# An antibody Fv against a DprA winged helix domain

The target was a DprA winged helix domain-containing protein from an unclassified Nitrospira, possibly a single domain of it.

Target sequence: MREHKPITGQILESLQGSSECEFETLVTRLPQFTWLELNAEVSRLSRLGEITITRGVGTYTIKSTAVPH

Starting design: VH: EVQLVQSGAEVKKPGSSVKVSCKASGGTFSDYALSWVRQAPGQGLEWMGGINPFVQIANYAQKFQGRVTITADESTSTAYMELSSLRSEDTAVYYCARYGSDDDSAASWGQGTLVTVSS VL: NFMLTQPHSVSESPGKTVTISCTRSSGSIGLYSVYWYQQRPGSAPTTVIYRNSNRPSGVPDRFSGSIDSSSNSASLTISGLKTEDEADYYCQSDDVKKLYLVFGGGTKLTVL

In silico complex, binder last:
Amino acid sequence: MREHKPITGQILESLQGSSECEFETLVTRLPQFTWLELNAEVSRLSRLGEITITRGVGTYTIKSTAVPH
Amino acid sequence: EVQLVQSGAEVKKPGSSVKVSCKASGGTFSDYALSWVRQAPGQGLEWMGGINPFVQIANYAQKFQGRVTITADESTSTAYMELSSLRSEDTAVYYCARYGSDDDSAASWGQGTLVTVSS
Amino acid sequence: NFMLTQPHSVSESPGKTVTISCTRSSGSIGLYSVYWYQQRPGSAPTTVIYRNSNRPSGVPDRFSGSIDSSSNSASLTISGLKTEDEADYYCQSDDVKKLYLVFGGGTKLTVL
Repeated sequence: MREHKPITGQILESLQGSSECEFETLVTRLPQFTWLELNAEVSRLSRLGEITITRGVGTYTIKSTAVPH
Repeated sequence: EVQLVQSGAEVKKPGSSVKVSCKASGGTFSDYALSWVRQAPGQGLEWMGGINPFVQIANYAQKFQGRVTITADESTSTAYMELSSLRSEDTAVYYCARYGSDDDSAASWGQGTLVTVSS
Repeated sequence: NFMLTQPHSVSESPGKTVTISCTRSSGSIGLYSVYWYQQRPGSAPTTVIYRNSNRPSGVPDRFSGSIDSSSNSASLTISGLKTEDEADYYCQSDDVKKLYLVFGGGTKLTVL
């Protein structure tokens, strides 16, 4: 993956160096996007295998599963 | 092209429940978040809640907590909003809206569903 | 929770410029995205500005959005005003801590 939309790139960059991040934490890090936009993009990236989602009770966490470029 | 088609108008009695559907076409349903917004006659827009269909987690406005349930069915690409214990002040047009990450998909709205609560 | 306050109504003549304000009651408006929606009578809303200043495809460039940190407000500016711009306009922003969306009260634009 050589080119990302700004929202995609900022999500992936925010997840660098972290083992796991709660969705609410990601939203706080990237307030320039609405939480609904972040919800949508995180879901899309998970379907595409770029990140991994783990469901909790009423929440979820995410981590990068970065694929070699 | 993203399209949201909602269920038809409903007339309900006080104390009953209503369940409005929102069928999405275009794109991959689980790639989008959905939101429900209502508008009473002559009034502004009021956010009720939303859902992430991929993880099946909903969030609700405090005003509606306990009375509203938002769900999504990936197999039919349909979201639902159910409002219980209806009162006359719940008479409104109910809209679904879909949020994506694309620059061009910043909120697409359904046509609206009129719910009338009367005796 | 926070509130978004808009003027109830504004009016202006065709060809002129109008600005609709949206003031956030708490938290810095510049830290959160602001959306603007247009709603013509009898119709569902449509998005005219997203993420403060961006236009969806099909929205004329005479629609613009801006942020003023000193007044803690967002603005929708419509230049070259046309009679078809007569509608209700709503701003929207979010509360990232509680995962809420908040709409402004709406502004009726009259084009005379």

H: and L: mark the binder's heavy and light chains, each numbered sequentially; unprefixed residues are the target's. Every structure and outcome here came from computation, not from an assay.

The starting design sat across the target helix running from Trp35 to Arg47. Both chains surrounded Trp35 and Leu36, while L:Tyr35 and L:Arg51 made polar contacts with Glu37. CDR-H1 met Arg44 and Arg47, and CDR-H2 reached the strand residues Ile53, Arg55 and Tyr60. This design was the first running best.

1. The first variant changed H:serine 35 to tyrosine and H:asparagine 59 to isoleucine. The serine had grazed Leu36, and the asparagine had rested against Trp35. The pair was predicted to weaken binding. No reliable structure emerged, though tyrosine may have been too bulky for the serine's place.

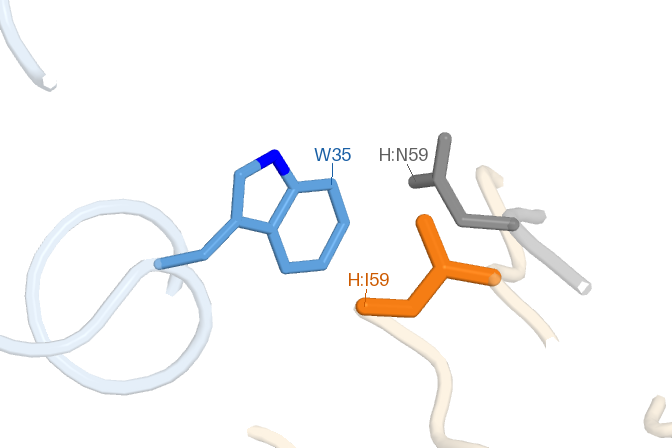
H:asparagine 59 to isoleucine beside Trp35, with the old side chain gray, the new one orange and the target blue. In every panel, a dashed line is a polar contact in that particular model; the text follows the consensus of the predictions, so the two can differ.

2. Next came H:alanine 33 to tyrosine and L:serine 33 to alanine. The heavy-chain alanine had touched Leu36; the serine had hydrogen-bonded to the Gln32 backbone. Predicted to stabilize the complex greatly, this variant became the running best. H:Tyr33 spanned Trp35, Leu36 and Asn39, and L:Ala33 met Phe33. The ring plausibly covered nonpolar surface beyond alanine's reach, although either change could have contributed.

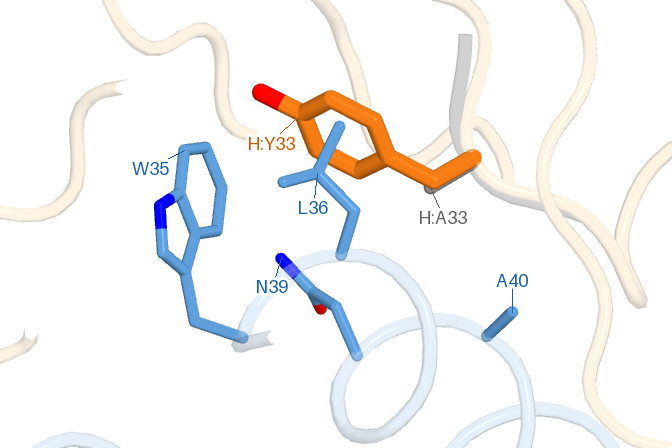
H:alanine 33 to tyrosine, with Trp35, Leu36, Asn39 and Ala40.

3. This variant combined H:isoleucine 57 to valine with L:alanine 33 to leucine. The isoleucine had lain along Gly58, Thr59 and Tyr60, the alanine against Phe33. Predicted binding weakened sharply. The binder could not be placed reliably, so lost reach from valine and crowding from leucine remained guesses.

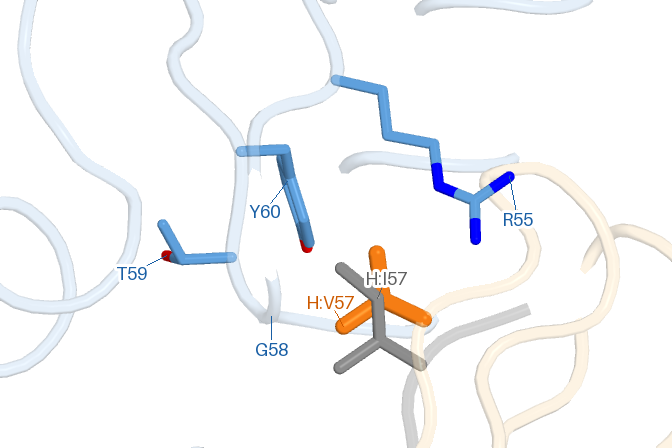
H:isoleucine 57 to valine, with Arg55, Gly58, Thr59 and Tyr60.

4. L:alanine 33 to serine accompanied L:aspartate 94 to serine. The alanine had contacted Phe33; the aspartate had touched Thr34 and Trp35, hydrogen-bonding to the latter's backbone. The changes were predicted to destabilize the complex severely. The geometry was uncertain, but serine may have been too short for that backbone bond.

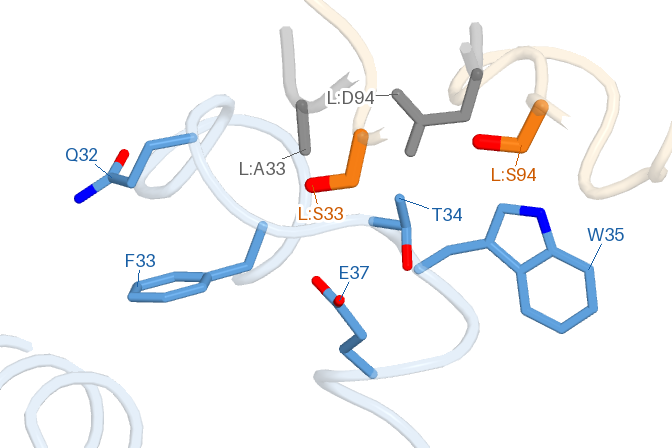
L:alanine 33 to serine and L:aspartate 94 to serine, near Gln32, Phe33, Thr34 and Trp35.

5. The changes here were L:arginine 51 to lysine and L:aspartate 95 to leucine. The arginine had leaned on Phe33 and formed a salt bridge with Glu37, while the aspartate had brushed Trp35. Binding was predicted to weaken greatly, and no dependable arrangement was found. Lysine keeps the charge but perhaps could not replace arginine's flat, hydrogen-bonding tip.

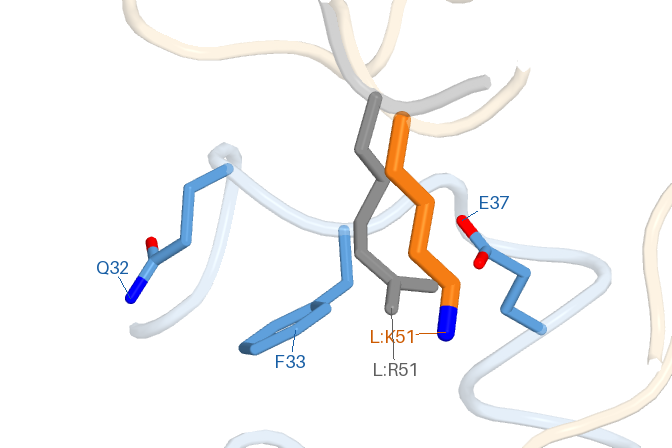
L:arginine 51 to lysine near Gln32, Phe33 and Glu37, with the variant laid onto the earlier pose.

6. H:asparagine 52 to leucine was paired with L:alanine 33 to glycine. The asparagine had hydrogen-bonded to Asn39 and Ser43; the alanine had touched Phe33. Predicted binding was essentially unchanged, and the running best stayed. In a shifted pose, H:Leu52 lay against Asn39 and L:Gly33 skimmed Thr34. New contacts, including a hydrogen bond from H:Asp31 to Ser43, may have offset the losses.

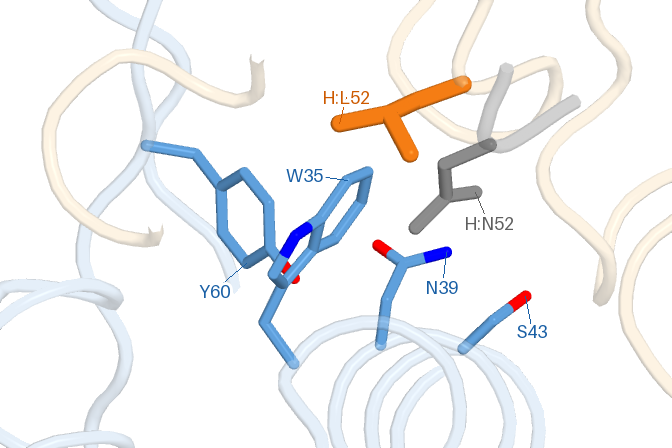
H:asparagine 52 to leucine, with Trp35, Asn39, Ser43 and Tyr60.

7. This variant changed H:aspartate 102 to tyrosine and L:tyrosine 35 to phenylalanine. The aspartate had contacted Lys5; the tyrosine had touched Thr34 and hydrogen-bonded to Glu37. A large destabilization was predicted. H:Tyr102 reached Ile7, Phe33 and Glu37, but L:Phe35 held no consistent contact. Glu37 probably suffered from losing its hydroxyl partner, from the incoming ring, or both.

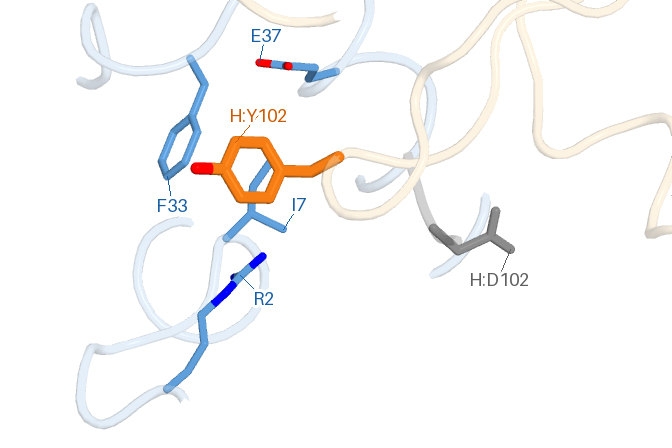
H:aspartate 102 to tyrosine near Arg2, Ile7, Phe33 and Glu37, with the old binder laid onto the new pose.

8. H:tyrosine 33 to alanine came with H:isoleucine 57 to threonine. The tyrosine had covered Trp35, Leu36 and Asn39, and the isoleucine Gly58 through Tyr60. Together they were predicted to weaken binding greatly. No trustworthy structure resulted, but both changes removed nonpolar bulk, a plausible cause.

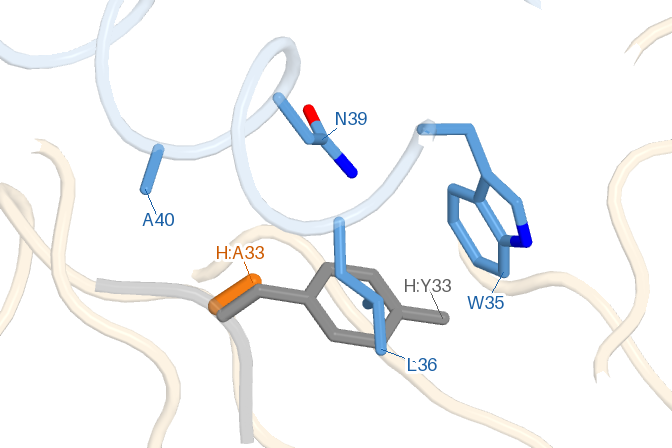
H:tyrosine 33 to alanine, with Trp35, Leu36, Asn39 and Ala40.

9. H:tyrosine 33 to alanine recurred, now with L:leucine 99 to phenylalanine. Both old residues had touched Trp35, the leucine also meeting Glu24 and Val27. The complex was predicted to be far less stable. H:Ala33 reached only Leu36, whereas L:Phe99 kept leucine's partners and added Phe23. That pattern suggested the missing tyrosine was costly, without clearing the phenylalanine.

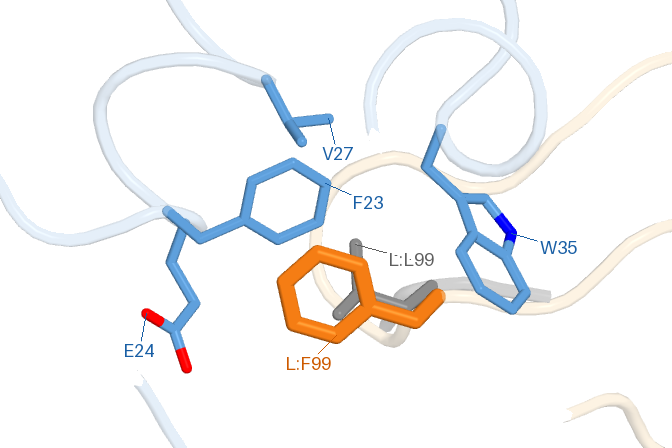
L:leucine 99 to phenylalanine, with Phe23, Glu24, Val27 and Trp35.

10. Next were H:phenylalanine 54 to threonine and H:aspartate 102 to glutamate. The ring had sat among Ser43, Ser46, Arg47 and Ile53, the aspartate against Lys5. The variant was predicted to weaken binding. H:Thr54 retained only Ser43, now with a hydrogen bond, and H:Glu102 scarcely reached Lys5. The new bond apparently could not repay the lost packing.

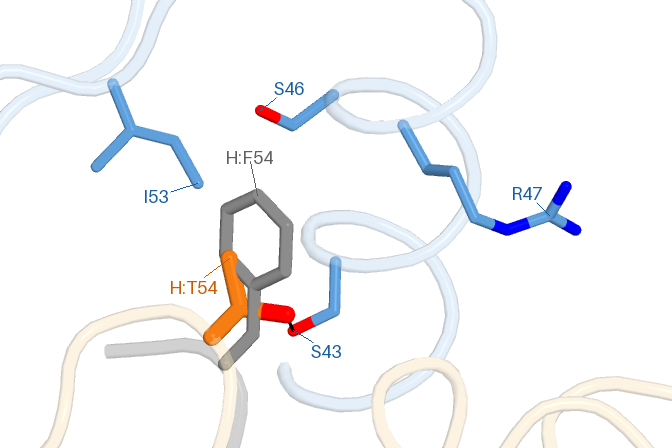
H:phenylalanine 54 to threonine, with Ser43, Ser46, Arg47 and Ile53.

11. H:serine 101 to isoleucine joined L:aspartate 94 to leucine. The serine had touched Ile7 and hydrogen-bonded to Glu41; the aspartate had bonded to the Trp35 backbone. Predicted stability fell steeply, leaving the binder's placement unresolved. Neither new side chain can form hydrogen bonds, which may explain the result.

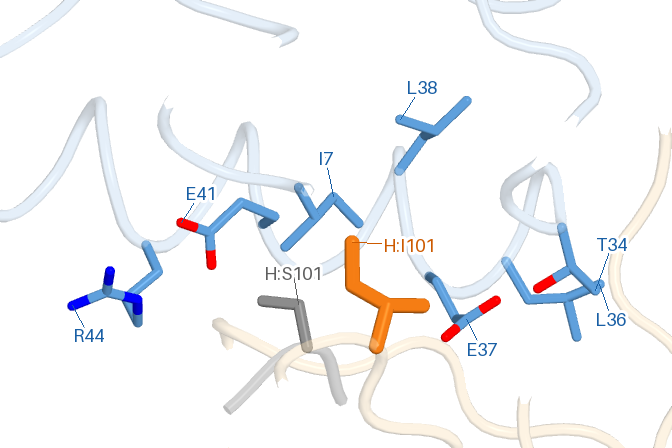
H:serine 101 to isoleucine near Ile7, Glu37, Glu41 and Arg44, with the variant laid onto the earlier pose.

12. This variant changed H:threonine 28 to serine and L:valine 96 to leucine. The threonine had rested on Arg47, the valine on Val27 and Pro31. Much weaker binding was predicted. Without a reliable structure, contacts could not explain why such conservative changes cost so much.

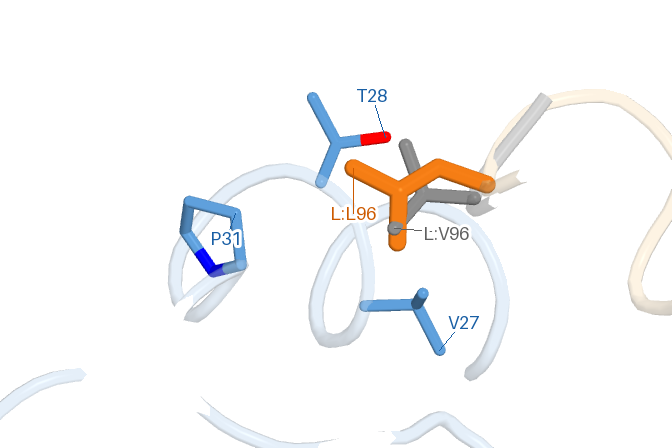
L:valine 96 to leucine, with Val27, Thr28 and Pro31.

13. H:serine 30 to asparagine was combined with H:asparagine 59 to valine. The serine had grazed Ser43, and the asparagine had lain against Trp35. The pair was predicted to strengthen binding and entered the running best. The new residues only brushed those same partners, so the contacts left the gain unexplained.

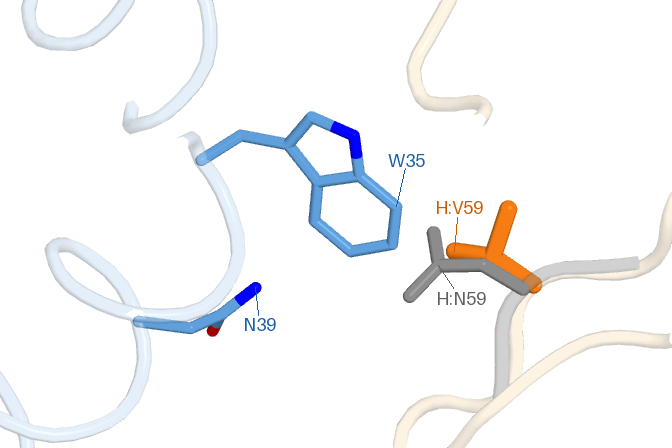
H:asparagine 59 to valine, with Trp35 and Asn39.

14. Then came H:tyrosine 33 to serine and H:serine 105 to proline. The tyrosine had spanned Trp35, Leu36 and Asn39; the serine had just reached Glu37. This was predicted to destabilize the complex greatly, and no clear pose emerged. Losing the ring, constraining CDR-H3 with proline, or both could have been responsible.

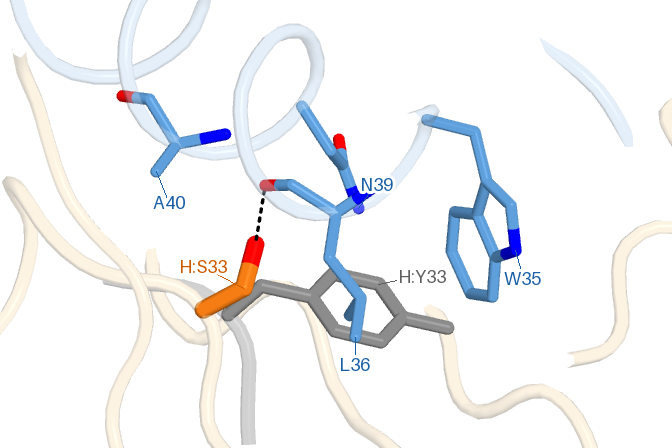
H:tyrosine 33 to serine, with Trp35, Leu36, Asn39 and Ala40.

15. Here H:tyrosine 33 to serine accompanied H:isoleucine 57 to threonine, replacing residues that had covered the helix around Leu36 and the stretch from Gly58 to Tyr60. Predicted binding weakened drastically. H:Ser33 touched Leu36 and hydrogen-bonded to its backbone, while H:Thr57 merely skimmed Gly58 and Tyr60. Thinner packing at both sites was the likely cause.

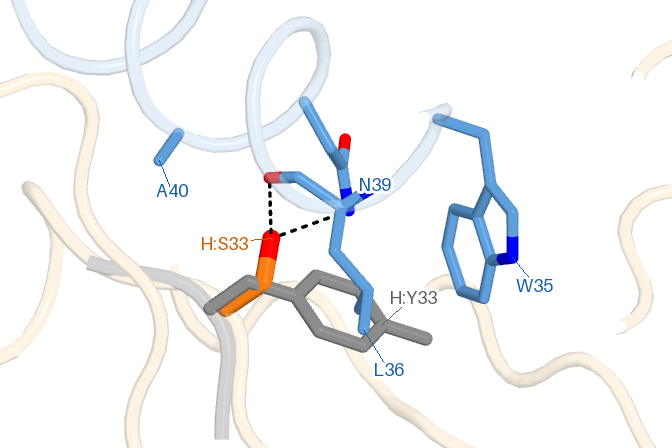
H:tyrosine 33 to serine, beside Trp35, Leu36, Asn39 and Ala40.

16. This variant changed H:tyrosine 99 to valine and L:tyrosine 100 to threonine. The former had contacted Leu36; the latter had hydrogen-bonded to Trp35 through its own backbone. Predicted to stabilize the complex, it became the running best. H:Val99 met both Leu36 and Glu37, L:Thr100 kept the bond, and the H:Gln56 backbone gained one to Arg55. Smaller side chains may have allowed a closer fit, though neither was tested alone.

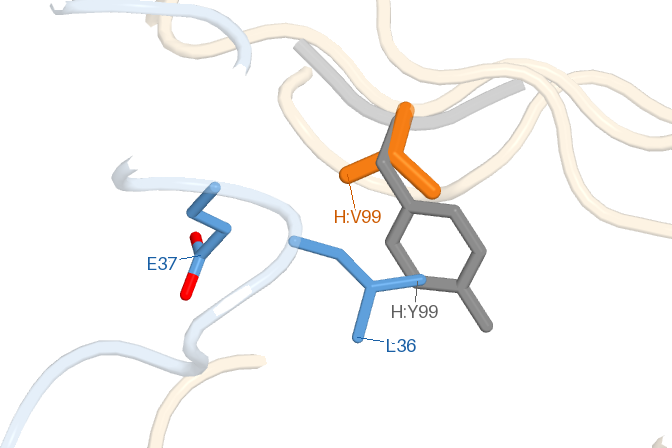
H:tyrosine 99 to valine, with Leu36 and Glu37.

17. H:tyrosine 33 to serine was paired with H:asparagine 52 to leucine. The tyrosine had covered Trp35, Leu36 and Asn39, and the asparagine had hydrogen-bonded to Asn39 and Ser43. Binding was predicted to weaken. H:Ser33 bonded to Asn39 and the Leu36 backbone, and H:Leu52 touched Trp35 and Asn39, but CDR-H2 lost some contact with Ile53 and Tyr60. Leucine perhaps replaced only part of the ring's packing.

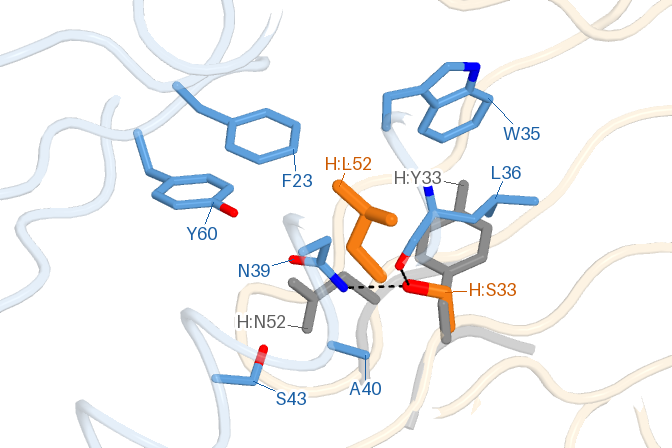
H:tyrosine 33 to serine and H:asparagine 52 to leucine, near Trp35, Leu36, Asn39, Ser43 and Tyr60.

Variant 16 was the best overall, predicted to bind far more strongly than the start. It carried the changes of variants 2, 13 and 16: H:Asn30, H:Tyr33, H:Val59, H:Val99, L:Ala33 and L:Thr100.

Final design: VH: EVQLVQSGAEVKKPGSSVKVSCKASGGTFNDYYLSWVRQAPGQGLEWMGGINPFVQIAVYAQKFQGRVTITADESTSTAYMELSSLRSEDTAVYYCARVGSDDDSAASWGQGTLVTVSS VL: NFMLTQPHSVSESPGKTVTISCTRSSGSIGLYAVYWYQQRPGSAPTTVIYRNSNRPSGVPDRFSGSIDSSSNSASLTISGLKTEDEADYYCQSDDVKKLTLVFGGGTKLTVL

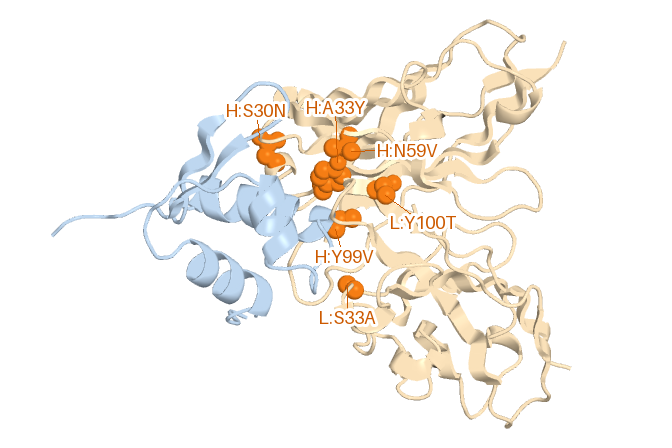
The whole final complex, with the target pale blue, the binder pale orange and side chains differing from the start as orange spheres.

Because changes came in pairs, the preference at any one position is an inference. The predictions favored broad nonpolar coverage of Trp35 and Leu36, with tyrosine at H:33 and compact valines at H:59 and H:99. Every variant that removed that tyrosine fared worse. Toward the strands, they favored an aromatic ring at H:54 and isoleucine at H:57.

Around this core, the predictions favored specific polar partners: L:Tyr35 and L:Arg51 for Glu37, H:Ser101 for Glu41, and L:Asp94 for the Trp35 backbone, along with a small residue at L:33. They disfavored replacing those partners with nonpolar side chains, or trading the rings at H:33 and H:54 for small polar residues, even when new hydrogen bonds formed.